User: What is the target, and where does the antibody sit on it?

Model: It is a bacterial biotin carboxyl carrier protein, part of acetyl-CoA carboxylase. The site spans short strands and loops, mixing hydrophobic patches with charged side chains.

User: Here is the target: MWATPVAEGKTINSPIVGVFYAAPSPDSNPYVSVGQKISKGDTICIVEAMKCMNEIQSELDGEVTEVLVKDGDLVEYGQPLFRVK

And the starting antibody Fv: VH: QVQLVQSGAEVKETGESLNISCKVSGNTDNKHFISWVRQMPGNGLEWMGRIYLAYSVTNYRPSFQGHVTISADKSTSTAYLQWRSLKASDTAMYYCARSTIRLTEETDKVYKTYIWGQGTMVTVSS VL: EIVMTQSPLTLPVTPGAPASISCRSSQSLEINDDYTILDWYLQKPGQSPQLLIYLVSNRASGVPDRFSGSGSGTDFTLKISRVEAEDVGVYYCMQFLEQHDFGQGTRLEIK

Backbone model:
């Protein structure tokens, strides 16, 4: 079934509730940016939960088309973090 | 002002299909979850699952997965709860709810909103 | 799955008296030093539920300051400093660390 206007890609969703960070530290470049090609297993962000900085790996190969959340956001289980085509 | 308006009460028989709706009015962002919550007669609240409206990403409580389908039409900002074959035990009040959690840029504090629909009573007789 | 246990299940209160409702979770609801993923909801007779308290202790918009929440880890308390007739209803704690789990509810009654 063809998706409507924004459904050409898939999303990478948070596997846990926690605090989102795009970079490994405040002074670092983000793990990924819009337009960047990524592969399964690449680290793409951190979600802080259970007092641990949990590195999140991509489940998809593709190109990041959108980053859907910002540093410091409290994200929920299953919340879309990235769009990937 | 965001409001959730649910479809009207339903009286059905076992084995029939059903689709009930939850329309979000006043705010068409669609970048938020809509949850479905069941309340059986005389009982407490039971979360069934939810959908992220803009991208139709669903999460189900395992006990409801396969029994119901949660879907959305983002062009109308409407979420749906669907049964292919109703059971008598599906008799309940069904609520939809929109949850958002936002970081307030001025104060760096998170705030949460949780707006509920009026409920849809579903009665399933044999 | 996180089991949420409330006590008491029924709470008769004299108007003007304080009330206290306990909620315990089967595992810690803390994600870091700043956030513990626990809400309180009220369902008044014949109405949809409404959010009272989010993230343990933050009152939702329009909720009177006689309502307060506290707790940490696995033990949480909702307090009403002076119960009014309009406070009648069923109070639920809810966790959203994983799937959402409600407590079984505490029915507050005026005696």
């Amino acid at each position: 079934m063809w998706a409507t206007p924004v459904a050409e890609g898939k999303t990478i969703n948070s596997p846990i509730v926690g605090v989102f960070y795009a970079a490994p530290s405040p002074d670092s470049n983000p793990y990924v940016s819009v337009g960047q090609k990524i592969s399964k297993g690449d680290t793409i962000c951190i979600v802080e939960a259970m007092k641990c900085m949990n590195e999140i790996q991509s489940e998809l190969d593709g190109e990041v088309t959108e980053v859907l959340v910002k540093d410091g956001d409290l994200v929920e289980y299953g919340q879309p973090l990235f769009r990937v085509k | 002002q965001v409001q959730l308006v649910q479809s009207g009460a339903e009286v059905k028989e076992t084995g029939e299909s059903l689709n009930i709706s939850c329309k979000v009015s006043g705010n068409t962002d669609n970048k938020h979850f809509i949850s479905w919550v069941r309340q059986m007669p005389g009982n407490g609240l039971e979360w069934m699952g939810r959908i992220y409206l803009a991208y139709s990403v669903t999460n189900y409580r395992p006990s409801f997965q396969g029994h119901v389908t949660i879907s959305a039409d983002k062009s109308t900002s409407t979420a749906y709860l669907q049964w292919r074959s109703l059971k008598a035990s599906d008799t309940a009040m069904y609520y939809c709810a929109r949850s958002t959690i936002r970081l307030t840029e001025e104060t760096d504090k998170v705030y949460k909103t949780y707006i509920w629909g009026q409920g849809t009573m579903v009665t399933v007789s044999s | 799955e996180i089991v949420m246990t409330q006590s008491p299940l029924t709470l008769p209160v004299t108007p003007g008296a304080p009330a206290s409702i306990s909620c315990r979770s089967s595992q810690s609801l803390e994600i870091n030093d700043d956030y513990t993923i626990l809400d309180w909801y009220l369902q008044k007779p014949g109405q949809s539920p409404q959010l009272l308290i989010y993230l343990v202790s933050n009152r939702a918009s329009g909720v009177p300051d006689r309502f307060s929440g506290s707790g940490s880890g696995t033990d949480f308390t909702l307090k009403i400093s002076r119960v009014e007739a309009e406070d009648v209803g069923v109070y639920y704690c809810m966790q959203f660390l994983e799937q959402h789990d409600f407590g079984q509810g505490t029915r507050l009654e005026i005696k």

How do they meet?

Model: The structures are computed, and each change's effect is inferred from a prediction, with nothing measured. H: and L: mark the heavy and light chains, each numbered sequentially; unprefixed residues are the target's. CDR-H1 and CDR-H2 cover the area around E76, P80 and R83, CDR-H3 reaches K70 and L74, and CDR-L1 lies along V17 to V19 and E48 to K51.

User: What happens with H:Y55D, H:V110I and L:E30Q?

Model: Computed binding drops sharply from the starting design, our reference. Originally H:Y55 lies against T11, L68, P80 and R83, H:V110 touches L74, and L:E30 pairs with K51. Losing both a ring and a charge pair may be costly, but the variant has no reliable pose to check.

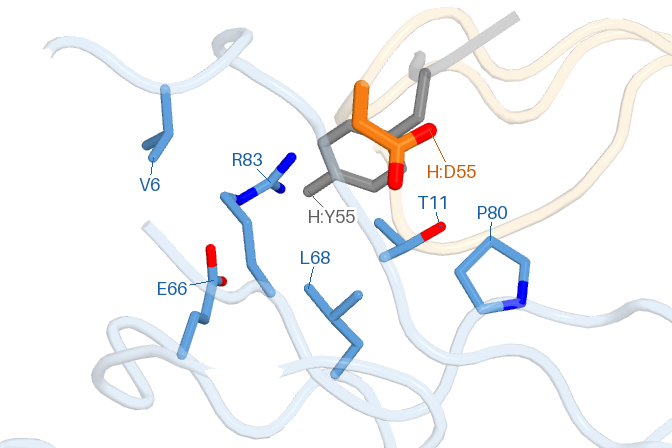
H:Y55D near T11, L68, P80 and R83, with old side chains gray, new ones orange and target residues blue. These views use one predicted model apiece and draw its polar contacts as dashes; the description keeps to bonds found in a majority of the models.

User: And H:Y55D with H:F33W?

Model: The calculation strongly disfavors it. H:F33, in CDR-H1, rests on E76 and Q79, and tryptophan needs more room. The model cannot place this variant with confidence, so neither change can be singled out.

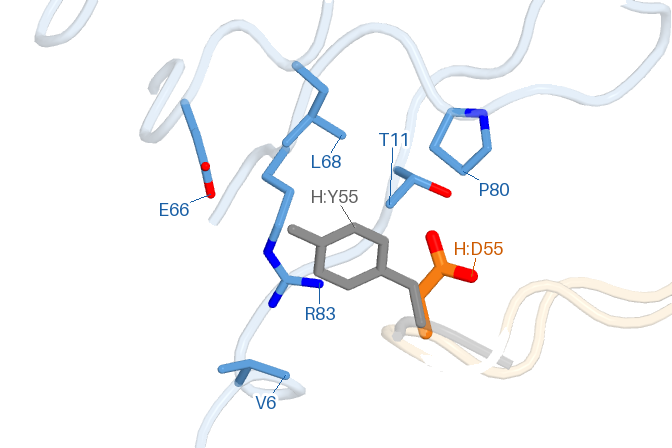
H:Y55D, overlaid on the reference pose, near T11, P80 and R83.

User: What about H:F33W with L:Q99N?

Model: Predicted binding is much weaker, and the pose is uncertain. L:Q99, in CDR-L3, has no lasting target contact to lose. That casts suspicion on the tryptophan, though an indirect effect on the light-chain loop is possible.

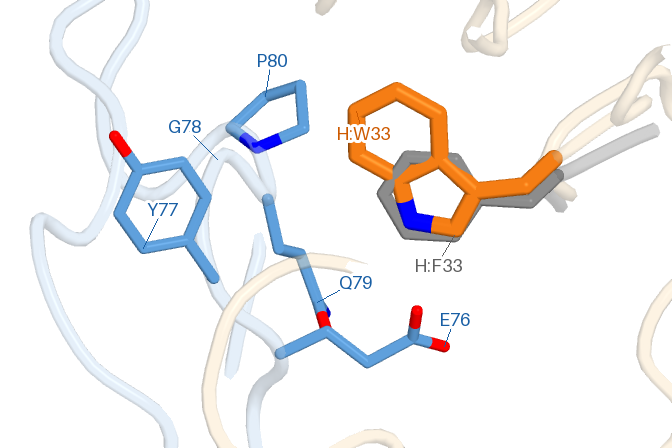
H:F33W beside E76, G78 and Q79.

User: Suppose H:V110I joins H:F33W and L:Q99N?

Model: This also scores far below the reference. Isoleucine adds a carbon where valine meets L74, but no dependable pose emerges. The starting design remains the reference.

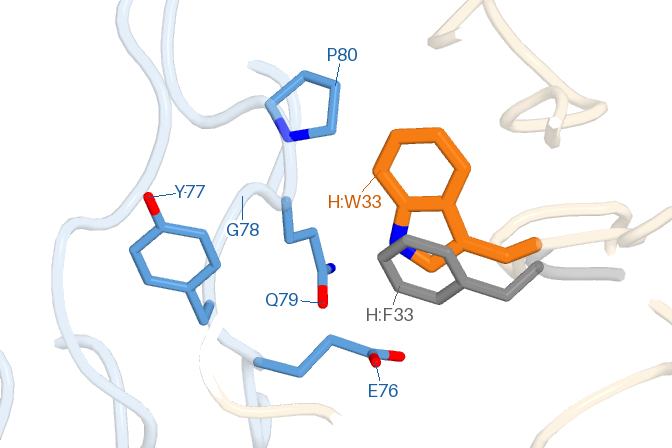
H:F33W with target residues E76 to P80.

User: How do H:K31N, H:Y52W and H:Y55D fare?

Model: Computed binding goes up, and this becomes the reference. H:N31 trades the lysine's salt bridge with E66 for a hydrogen bond to R83. H:W52 covers Q79 as well as P80. H:D55 gives up L68 and P80, keeps T11 and forms a salt bridge with R83. The gain comes despite CDR-L1 losing its links to E48 and K51.

Since H:Y55D also appears in poorly scoring variants, my inference is that it needs these neighbors: asparagine removes a positive charge near R83, and tryptophan may make up for the missing ring.

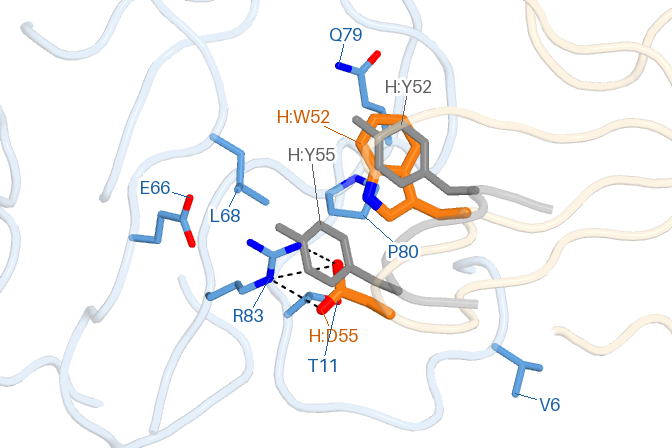
H:Y55D and H:Y52W near T11, Q79, P80 and R83.

User: From there, what do H:F33W, H:V110I and L:E30Q do?

Model: Predicted binding is about the same, so the reference stays. H:W33 hydrogen bonds to E76, which phenylalanine cannot do, and lies against G78 and Q79. H:I110 reaches D73 and L74, where valine here has no stable contact. Position L:30 only grazes M50 either way. Tryptophan fits this background, but added contacts need not bring a gain.

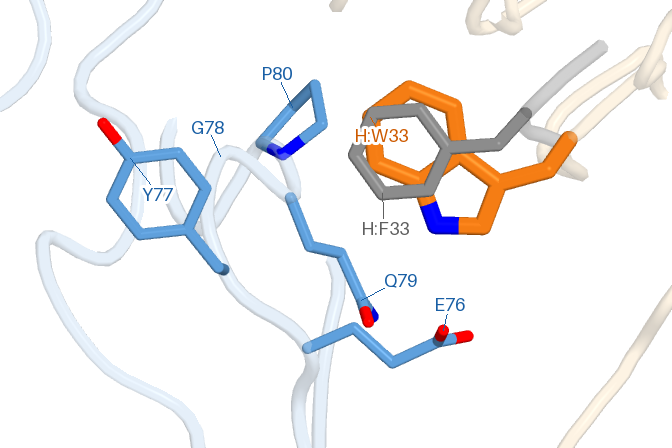
H:F33W alongside E76, G78 and Q79.

User: What about H:N59D, H:I101A and L:I31T?

Model: The model finds this far less likely to bind. In the reference, H:N59 touches Y77, H:I101 covers L74 and E76, and L:I31 sits on V17 while hydrogen bonding to M50 backbone to backbone. Shrinking both isoleucines plausibly strips away hydrophobic packing, though no trustworthy pose confirms it.

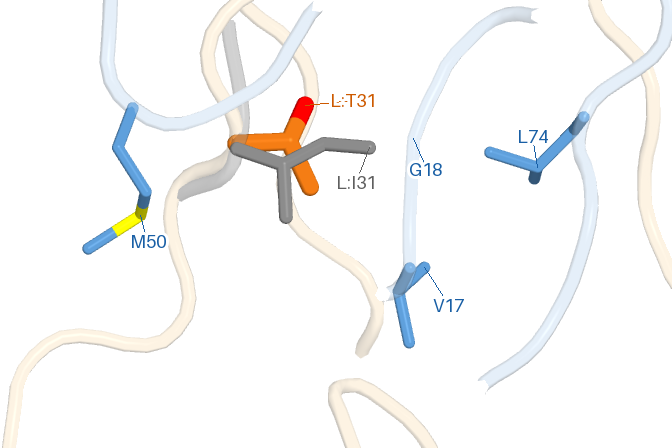
L:I31T, overlaid on the reference pose, near V17, G18 and M50.

User: And H:D55Y, L:E30V and L:E98Y?

Model: Computed binding falls steeply. H:Y55 regains L68 and P80 and hydrogen bonds to R83, but the salt bridge disappears, as does H:N31's bond to R83. L:V30 stays peripheral, and L:Y98 only brushes Y77, which the glutamate packed against. CDR-L1 recovers E48 and K51, while L:Y35 and L:L55 leave L74. The losses at R83 and L74 may both matter.

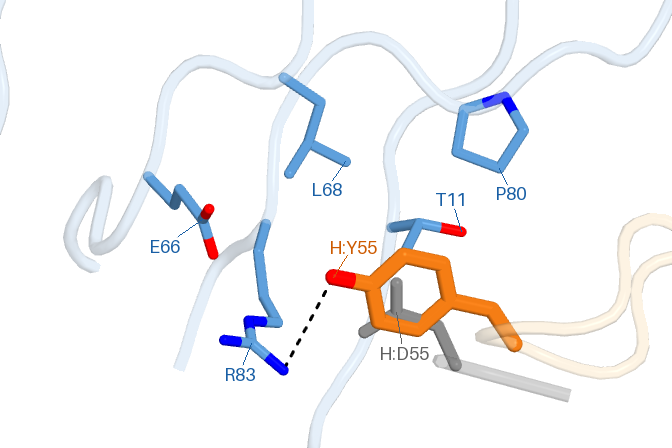
H:D55Y among T11, L68, P80 and R83.

User: What do H:R50K and L:I31N give?

Model: Much weaker predicted binding. H:K50 keeps the arginine's salt bridge to E76 and hydrogen bond to the Y77 backbone, though not its packing on E76. L:N31 loses the hold on V17 and the M50 backbone bond, merely skimming the area. A polar amide probably suits that greasy patch poorly, but the lysine may contribute.

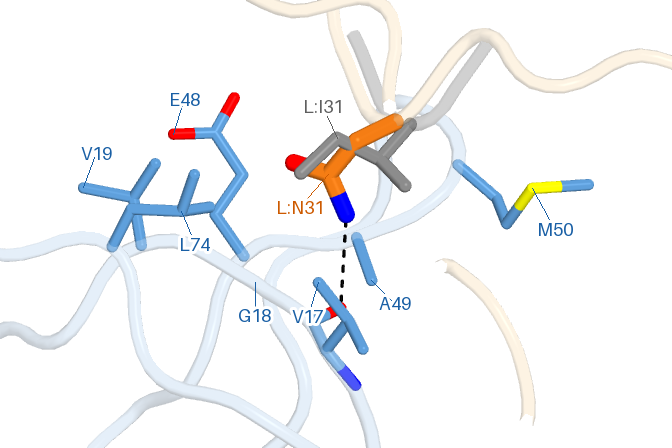
L:I31N near V17, G18, V19 and M50.

User: How about H:F33W with H:T104N?

Model: The calculation favors it, making it the new reference. H:W33 again hydrogen bonds to E76 and packs against G78 and Q79. H:E105 gains a salt bridge with K70, and L:F96 meets E76. Position H:104 makes no lasting contact with either side chain, so any effect is presumably indirect, perhaps through CDR-H3's shape. Neither change is tested alone.

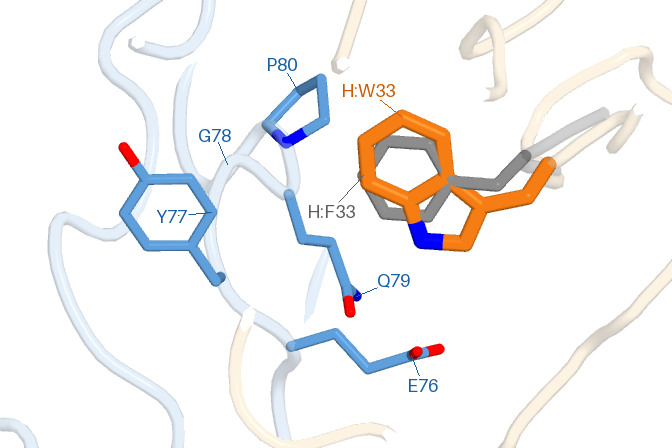
H:F33W next to E76, G78 and Q79.

User: What follows from H:V57T and L:I31L?

Model: A large drop in computed binding. H:V57 packs against N13 and P80, whereas the more polar threonine hardly reaches them. L:L31 keeps V17 and the M50 bond and adds G18 and A49. However, the H:N31 bond to R83 and the H:W33 bond to E76 vanish, suggesting that small changes in shape or polarity can unsettle other anchors.

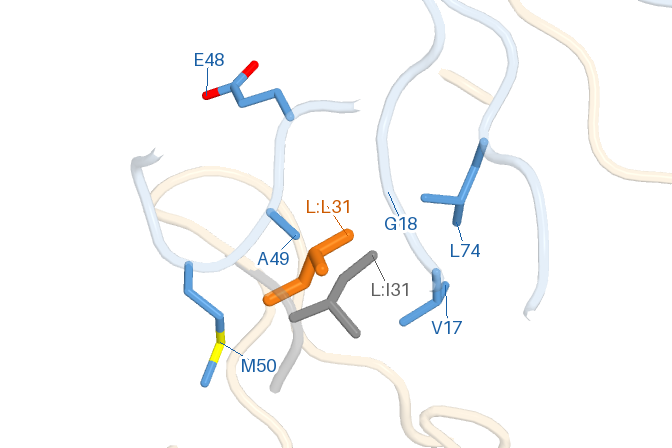
L:I31L near V17, G18, A49 and M50.

User: And H:L103E, L:L97K and L:E98F?

Model: That variant scores far below the reference. H:E103 loses the leucine's contact with G72, and might be repelled by the acidic residues nearby. L:K97 settles on V17, and L:F98 retains Y77. H:K112 gains a salt bridge with E76, but H:W33 loses its bond there and H:I101 leaves L74.

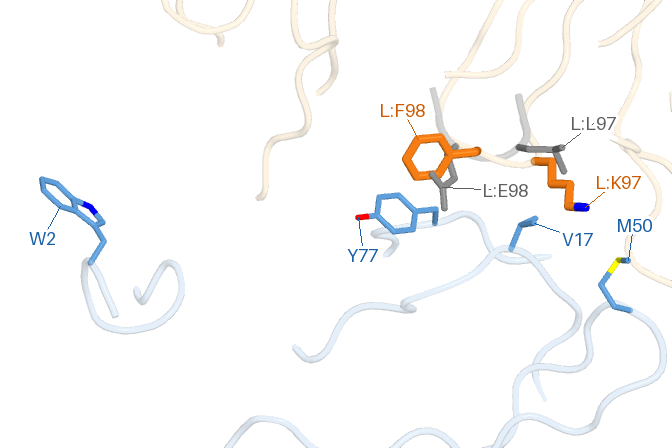
L:E98F and L:L97K near V17 and Y77.

User: What about H:R50H, H:W52V and H:V110N?

Model: It is strongly disfavored by the calculation. H:H50, shorter and mostly neutral, loses the E76 salt bridge and the Y77 backbone bond. H:V52 keeps P80 but not Q79, and H:N110 leaves L74. The hydrogen bonds from H:N31 and H:W33 go too. Each change removes something, so no single cause stands out.

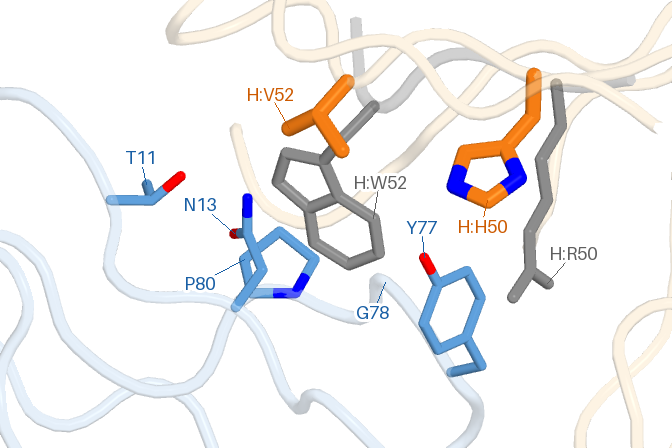
H:W52V and H:R50H near Y77, G78 and P80, with the old binder overlaid on the new pose.

User: How do H:S56T, L:E30L and L:F96I do?

Model: By the model, binding is far less likely. In the reference, H:S56 only grazes E8 and L:E30 only grazes M50, while L:F96 in CDR-L3 presses on E76. Losing that ring is a reasonable suspect, but the pose is too uncertain to tell.

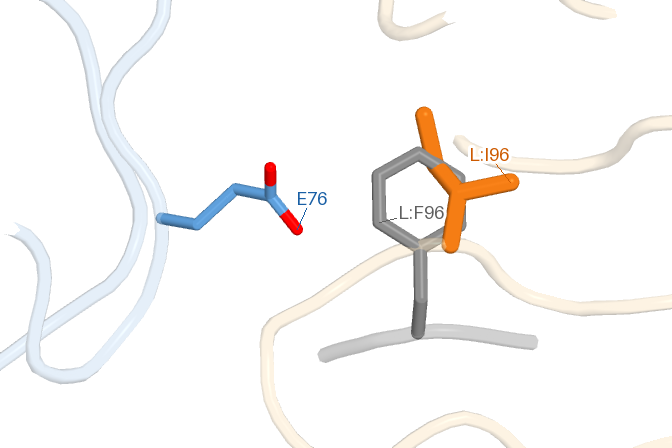
L:F96I, overlaid on the reference pose, beside E76.

User: What if we apply H:N31K, H:W52Y and H:D55Y?

Model: Predicted binding is much weaker. These restore the starting residues: H:K31 returns to E66, H:Y52 keeps only P80, and H:Y55 packs broadly without the R83 salt bridge. H:W33 also loses its bond to E76, and L:N32 its bond to E48. This supports the value of the trio as a group, and suggests H:W33 depends on it.

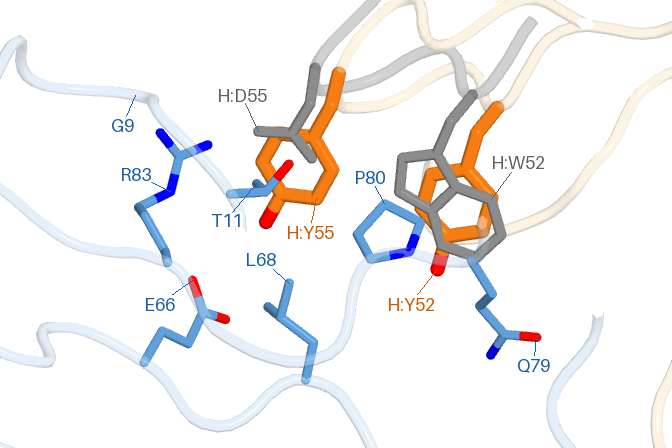
H:D55Y and H:W52Y near T11, L68, P80 and R83.

User: And H:R102Y, L:N32Y and L:D33I?

Model: Computed binding goes down sharply. L:Y32 packs on V19 and E48 in place of the asparagine's hydrogen bond to E48, and L:I33 forfeits the aspartate's salt bridge with K51. Position H:102 has no stable contact before or after. The pose shifts, and H:E105 parts from K70. This charged edge seems to prefer small polar partners.

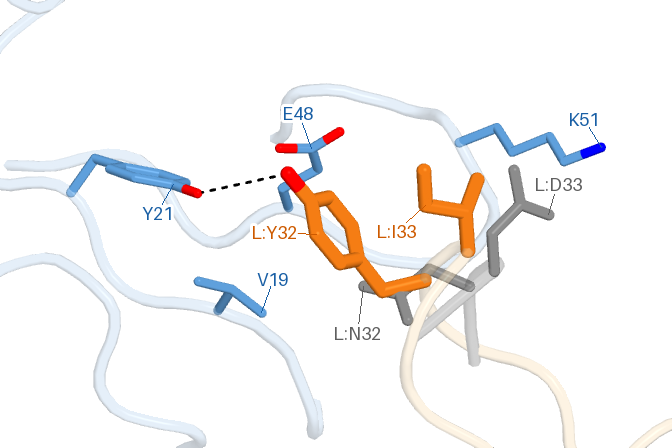
L:N32Y and L:D33I near V19, E48 and K51.

User: What about H:A54G and H:E105Y?

Model: It scores about level with the reference, which stays. Position H:54 only brushes R83 either way. H:Y105 replaces the K70 salt bridge with packing on K70 and a hydrogen bond to D73, apparently an even trade.

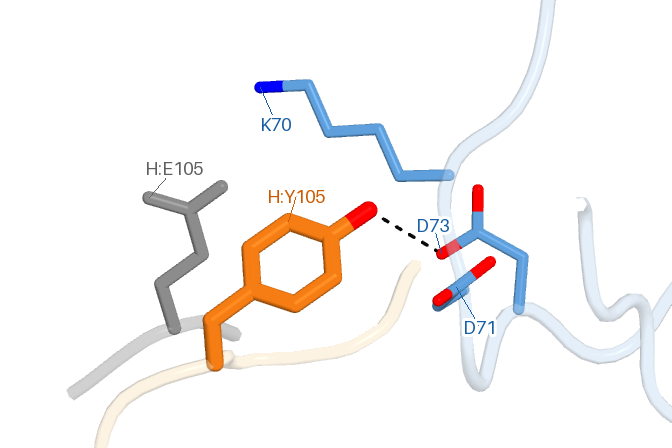
H:E105Y near K70, D71 and D73.

User: Which design is best overall?

Model: The one carrying H:K31N, H:F33W, H:Y52W, H:Y55D and H:T104N, with the light chain unchanged. Its predicted binding is far stronger than the start's, and its modelled interface is confident.

Its sequence is: VH: QVQLVQSGAEVKETGESLNISCKVSGNTDNNHWISWVRQMPGNGLEWMGRIWLADSVTNYRPSFQGHVTISADKSTSTAYLQWRSLKASDTAMYYCARSTIRLNEETDKVYKTYIWGQGTMVTVSS VL: EIVMTQSPLTLPVTPGAPASISCRSSQSLEINDDYTILDWYLQKPGQSPQLLIYLVSNRASGVPDRFSGSGSGTDFTLKISRVEAEDVGVYYCMQFLEQHDFGQGTRLEIK

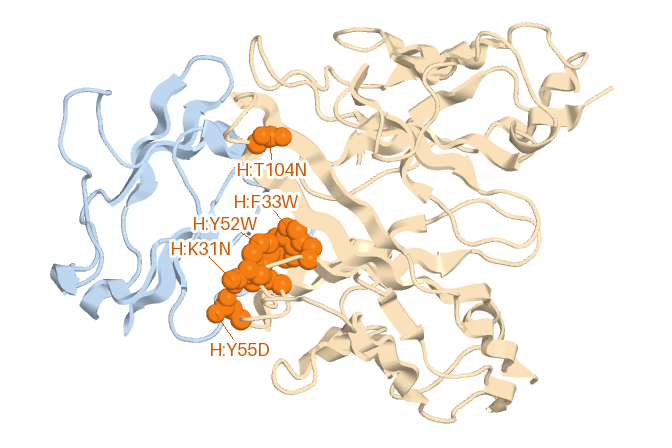
The final complex, with the target pale blue, the binder pale orange and changed side chains as orange spheres.

User: So what does this target want from a binder?

Model: The predictions favor polar partners for R83, namely H:N31 and the acidic H:D55, together with a large ring at H:52 over Q79 and P80. With those in place, they favor H:W33 donating a hydrogen bond to E76, as part of a pair with H:N104. E76 also takes a long positive side chain, H:R50, and the ring of L:F96.

The patch of V17, V19 and L74 suits hydrophobic side chains: L:I31, L:Y35, L:I37, L:L55, H:I101 and H:V110. H:V57 covers N13 and P80. At the edges, the predictions favor L:N32 for E48 and L:D33 for K51, while K70 accepts glutamate or tyrosine at H:105.

They disfavor variants that shrink these hydrophobic residues or make them polar, replace H:R50 or L:I31 even conservatively, or put hydrophobic groups opposite E48 and K51. Because the changes come in groups, these preferences are best read as combinations.